Side-chain changes in a minibinder against the decarboxylase claH

The target was the decarboxylase claH from Passalora fulva: MATATTTTATESPSNSGRRQARYLCLTILGYRKPGMSEEDYRNHMVNVSAPLTKDLMVKYGVKRWTQIHNQSETKALMSQLFDPQMCNLADYDCFSQVVFENIEDYKRMKQDPWYKKHLVGDHENFADTKRSQMTIGWVEEFVRDGQVVEGFKG

The starting design was a minibinder of 69 residues: GRELTPVQQLFAVYHAATRLSDAEVRERLRRVVRAMTDEDREFLLEFFEKHKPLDAAFVALAKRFLRER

Backbone model:
Amino acid sequence: MATATTTTATESPSNSGRRQARYLCLTILGYRKPGMSEEDYRNHMVNVSAPLTKDLMVKYGVKRWTQIHNQSETKALMSQLFDPQMCNLADYDCFSQVVFENIEDYKRMKQDPWYKKHLVGDHENFADTKRSQMTIGWVEEFVRDGQVVEGFKG
Amino acid sequence: GRELTPVQQLFAVYHAATRLSDAEVRERLRRVVRAMTDEDREFLLEFFEKHKPLDAAFVALAKRFLRER
Repeated sequence: MATATTTTATESPSNSGRRQARYLCLTILGYRKPGMSEEDYRNHMVNVSAPLTKDLMVKYGVKRWTQIHNQSETKALMSQLFDPQMCNLADYDCFSQVVFENIEDYKRMKQDPWYKKHLVGDHENFADTKRSQMTIGWVEEFVRDGQVVEGFKG
Repeated sequence: GRELTPVQQLFAVYHAATRLSDAEVRERLRRVVRAMTDEDREFLLEFFEKHKPLDAAFVALAKRFLRER
């Protein structure tokens, strides 16, 4: 009976009968390793860690991976954005954000032999792991590439 | 913290290189490369060919040691 009603209940089942996928974002709020310059920190993450990791992330369904590097030059720009109600400045060195649909894909990626061989422990070359923090939350997106959008589509 | 693999140790040498003499860099590279498998060396040679974001002099030196074994 339930199998017989699937065609009836979902005659245009793909998009019209489904909820839009929700996306999670894992954010690492990072500090550079003591004694490491901000440029060496960025260079390792962008030019060593990312090339080692990005294909694996695609393999396991990661939809977006971005980093925001809060260096001295960009921190100085904050003086040009005067907002007395939003003046508490954070001092993280980097926000690294990975967007994915379900936690199980991310967990499977961490079990991949490539991850275990090359990525476990990579943070020891750049991160102060005792200070770094992590969050996980739902993604909402309203503007992309200068256009209003109706949420994050992947 | 966590123990670094030989590949990860090579990148640690890269980060330390500006504070080391040429002789110290070469000695550390020799030790790290001797701890690598043939698979590790082959991977790194391909990685450096595909991705050239690091200092060219360091990469050239590292390739020399990677090919000797």

The site on the target was mostly helical. One stretch ran from G35 and M36 through the polar D40, N43, H44 and N47 to the nonpolar V48, P51 and L52. Another included W114, K117 and H118, a short loop at V120 and G121, and then D122, E124 and N125. All structures and binding effects described here were predicted by computer, and none was measured. Each step was compared with the baseline, the best design up to that point.

Step 1 made the change E39W in the binder's third helix, and the model judged the result less likely to bind. An acidic side chain had become a large aromatic one, but neither version could be placed reliably on the target, so no contact explained the drop. The starting design remained the baseline.

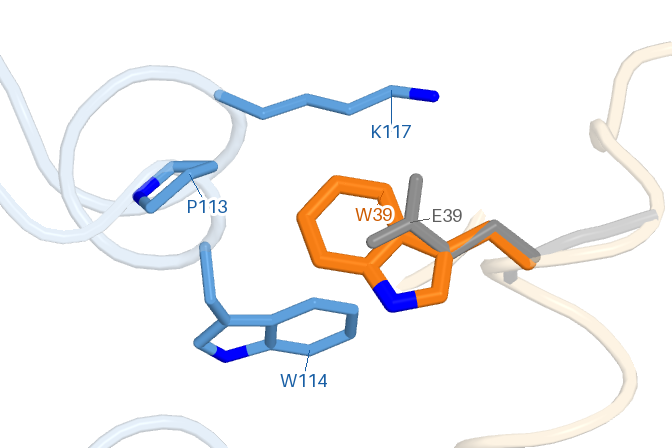
E39W with the old binder laid onto the new pose, showing the old side chain in gray, the new one in orange, and target P113, W114 and K117 in blue. Dashes in these pictures mark polar contacts in a single prediction; the discussion ignores those that don't recur across predictions.

Step 2 combined H15S in the first helix with the loop changes L4Q and H51N. By the model, this design was more likely to bind, and it became the baseline. The binder now had a defined position: its Q4 and S15 formed hydrogen bonds to target N125 and H44, respectively, and its N51 rested against target P51. Since the changes arrived together, this step could not divide the credit among them.

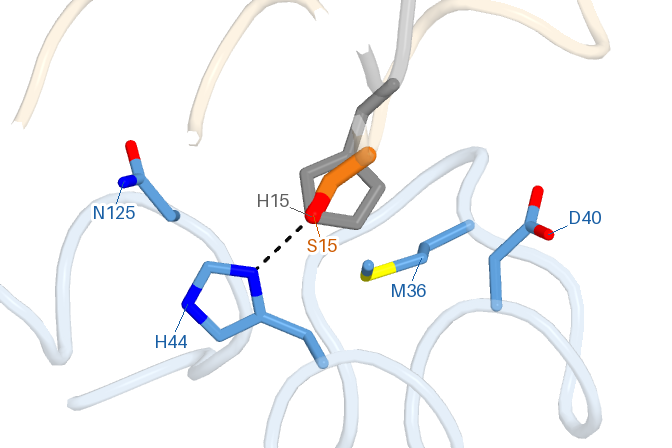
H15S among target residues M36, D40, H44 and N125.

Step 3 reversed one of the three with N51H, which made predicted binding less likely. Asparagine had lain against target P51, whereas with histidine the binder's placement became uncertain again. This isolated N51 as a contributor, perhaps because a compact amide fitted beside the proline better than a bulkier ring did. N51 stayed.

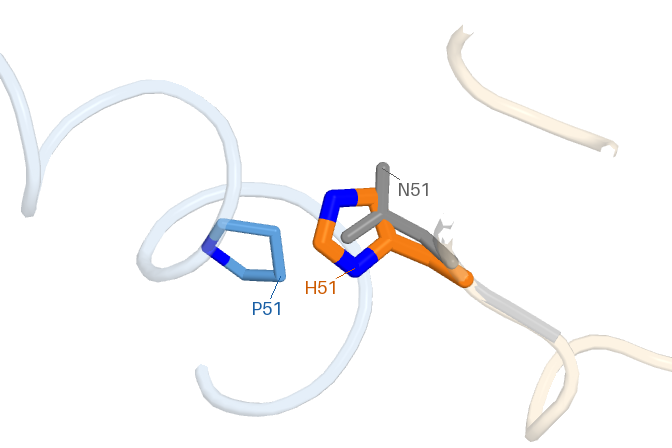
The binder's N51H change beside target P51.

Step 4 brought in Q4M, T18S and P53G, giving a design that the model found more likely to bind. At binder position 4, the hydrogen bond to target N125 dwindled to a faint contact. In the first helix, serine 18 kept the hydrogen bond that threonine had made to target D40. In a loop, proline 53 had only grazed target N47, while glycine bonded to it through the backbone, plausibly helped by its flexibility and the amide hydrogen that proline lacks. All three changes were carried forward.

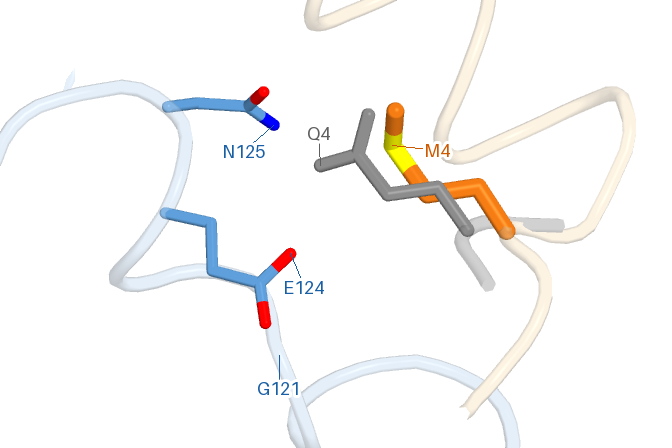
Q4M near target G121, E124 and N125.

Step 5, A12N in the first helix, left the modelled likelihood of binding about the same. Asparagine formed a hydrogen bond to target N125, which alanine had hardly reached. Binder Q8 also gained a backbone bond to that residue, and binder E39 a salt bridge to target K117. However, binder R2 lost its bond to the backbone of target V120, and binder F11 lost contact with target L52. The gains and losses may have cancelled, and the change was not kept.

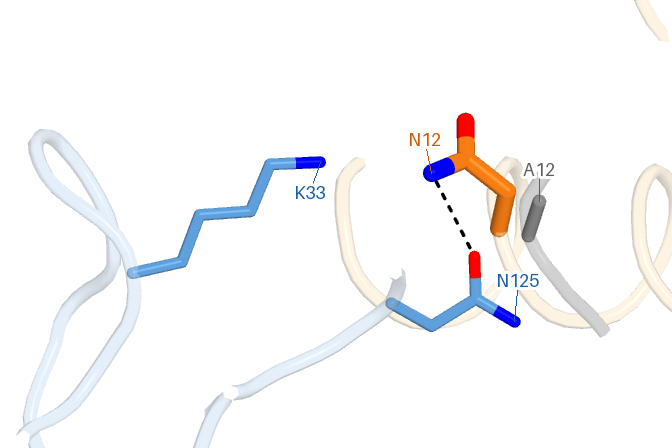
A12N with target K33 and N125.

With M4Q, step 6 produced a design more likely to bind in the model, and a new baseline. Where methionine had only brushed target N125, glutamine formed hydrogen bonds to both N125 and the backbone of target G121. Binder Q8 gained a backbone bond to N125 as well. An amide can both donate and accept hydrogen bonds, which probably suited this polar patch. The result also suggested that step 4 had gained in spite of Q4M.

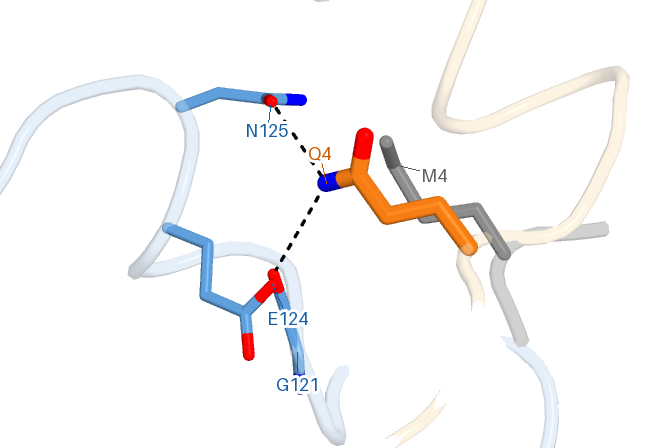
M4Q alongside target G121, E124 and N125.

Step 7 tried S18T, and the design was predicted to be about as likely to bind as before. Both side chains offered a hydroxyl to target D40. Threonine added packing there, and binder L54 settled against target N47, without evident benefit. S18 stayed. By elimination, P53G looked the likeliest source of the gain in step 4, although it was never tested alone.

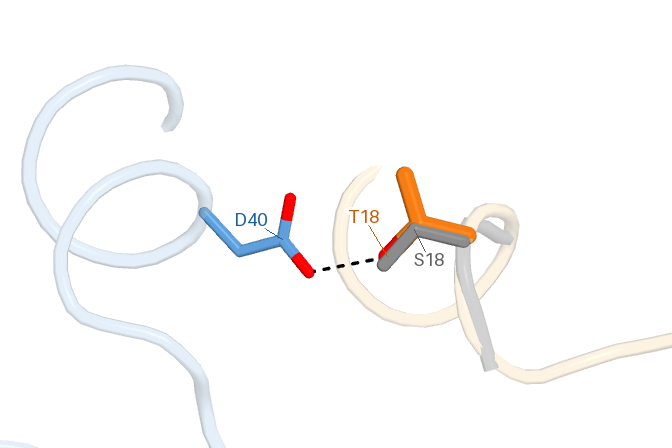
S18T next to target D40.

Step 8 placed Q8D in the first helix, with no appreciable effect on how likely the model thought binding was. Aspartate lost glutamine's hydrogen bond to the backbone of target V120 and lay against G121 instead, while its own backbone still bonded to target N125. A new bond from binder R19 to the backbone of target G35 may have compensated. The baseline kept Q8.

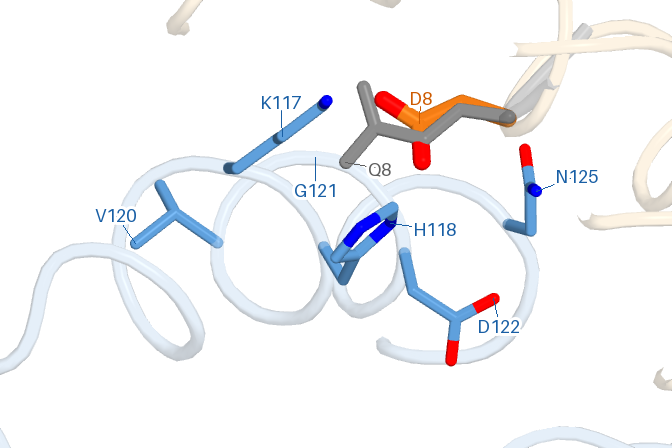
Q8D with target H118, V120, G121, D122 and N125.

Step 9 was F47I, in the third helix. The model rated this variant far less likely to bind. Phenylalanine had covered target P51 and L52, and with isoleucine the binder had no dependable placement. Both side chains are hydrophobic, so the reach and flat face of the ring probably mattered. F47 was retained.

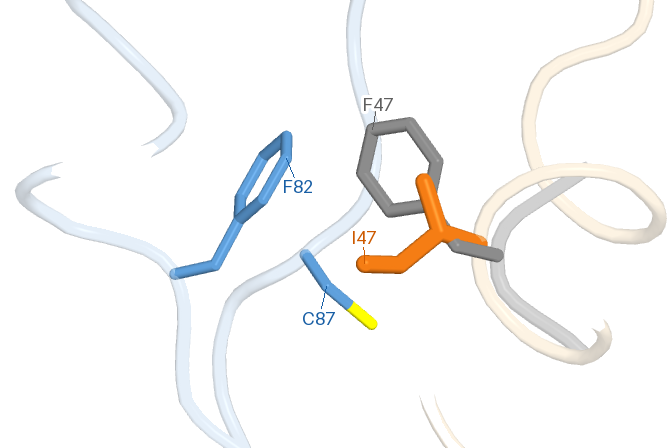
F47I with the old binder laid onto the new pose, shown with target F82 and C87.

After F11Y in step 10, binding was less likely by the model, and the change was dropped. In the binder's first helix, phenylalanine had packed against target V48, while tyrosine touched both V48 and L52. The contacts therefore did not explain the loss. One possibility was the cost of putting a hydroxyl in nonpolar surroundings without a partner.

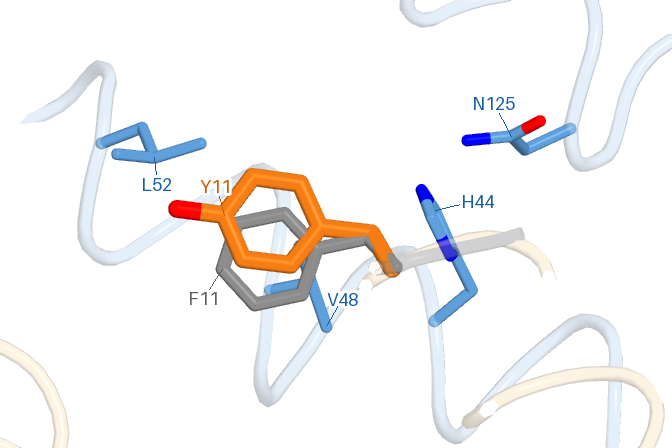
F11Y among target H44, V48, L52 and N125.

Step 11 altered the first helix with F11I, A12V and Y14V, leaving the design far less likely to bind according to the model. In the baseline, binder F11 and Y14 both leaned on target V48, Y14 also packed against and hydrogen-bonded to target N43, and A12 lay at the fringe of target N125. The variant could not be positioned with confidence and was set aside. Losing two rings could have been responsible, as could adding three beta-branched residues, which tend to suit helices poorly.

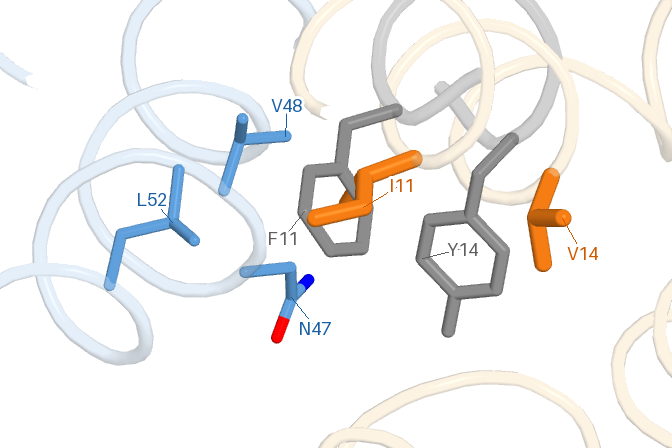
F11I and Y14V with the old binder laid onto the new pose, near target N47, V48 and L52.

Step 12 joined A12G, R19Q and L54M, and the predicted likelihood of binding hardly moved. Binder position 12 still only skimmed target N125. Glutamine 19 bonded to the backbone of target G35, replacing arginine's glancing contacts with G35, M36 and D40. Methionine 54 packed against target N47 and V48, which leucine had scarcely met. Despite these closer contacts, the baseline stood.

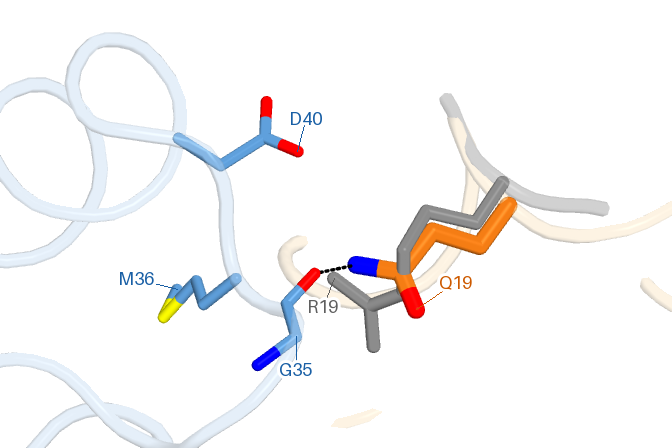
R19Q beside target G35, M36 and D40.

Step 13 took A12G alone. This design was more likely to bind, by the model, and became the baseline. Glycine and alanine both made only marginal contact with target N125, so the contacts offered no explanation, though removing the methyl group may have let the helix settle slightly differently. The comparison with step 12 implied that R19Q, L54M or the pair had offset the benefit.

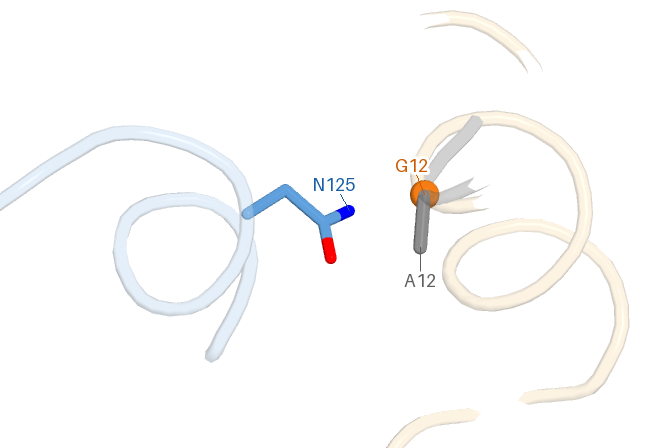
A12G next to target N125.

In step 14, Q8H made binding far less likely in the model. Glutamine had bonded to the backbone of target H118 and V120. Histidine bonded to the backbone of K117 and H118, packed against H118, G121 and D122, and kept the backbone bond to N125. Binder R2 moved from target V120 to E124, which binder Q4 now touched too. Aspartate had given up the V120 bond harmlessly, so that loss alone seemed an insufficient reason, and the rigid ring may instead have shifted this end of the binder unfavorably. Q8 stayed.

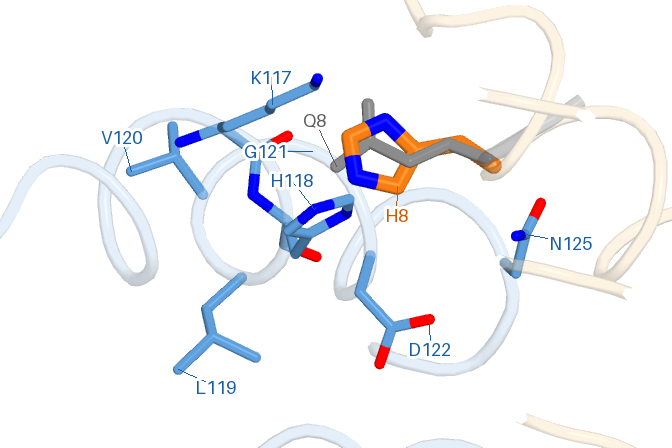
Q8H with target residues K117 through D122 and N125.

Step 15 combined S15F, G53A and L54E, and the model considered the variant far less likely to bind. Binder S15 had packed against and bonded to target H44, G53 had bonded to target N47, and L54 had sat loosely by target N47 and V48. No reliable placement remained. Bulk at 15, reduced backbone freedom at 53 or a charge near nonpolar surface at 54 could each have contributed. None was kept.

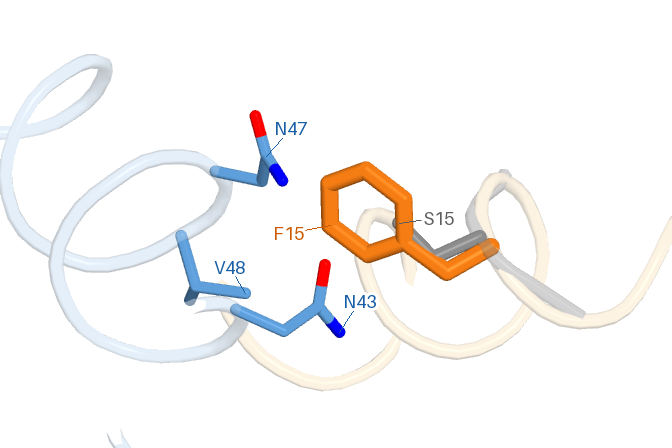
S15F with the old binder laid onto the new pose, shown with target N43, N47 and V48.

The best design overall came from step 13. It carried L4Q, A12G, H15S, T18S, H51N and P53G, had a confidently predicted interface, and was far more likely to bind than the start, by the model. Its sequence was: GREQTPVQQLFGVYSAASRLSDAEVRERLRRVVRAMTDEDREFLLEFFEKNKGLDAAFVALAKRFLRER

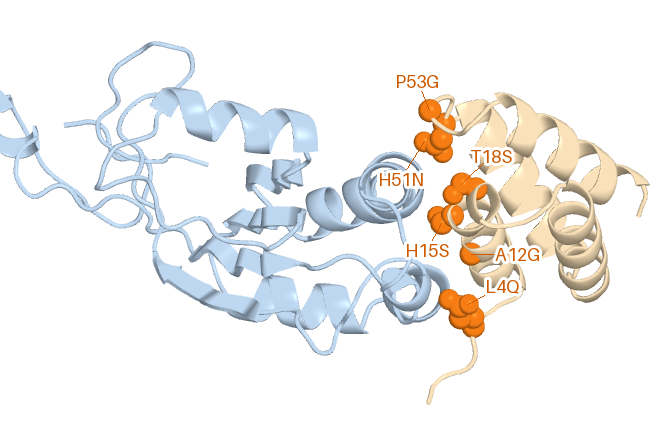
The whole final complex, with the target in pale blue, the binder in pale orange and the side chains that differ from the start as orange spheres.

Against this target, the predictions favored aromatic rings on the nonpolar surface: binder F11 on target V48 and L52, Y14 on N43 and V48, F47 on P51 and L52, and the untested F43 on L52, W114 and H118. Around them they favored hydrogen-bonding groups, with binder Q4 reaching target G121 and N125, glutamine or aspartate at 8 beside the target's short loop, serine at 15 facing H44, and serine or threonine at 18 facing D40. Compact residues were preferred at binder positions 12 and 51, namely glycine and asparagine, and probably glycine at 53.

The predictions disfavored histidine at binder position 8 or 51, tyrosine at 11, isoleucine at 47 and, in the starting design, tryptophan at 39. They also went against the combined beta-branched changes in the first helix and the grouping of S15F, G53A and L54E. Extra contacts alone were a poor guide, since several variants gained them with no rise in the predicted likelihood of binding.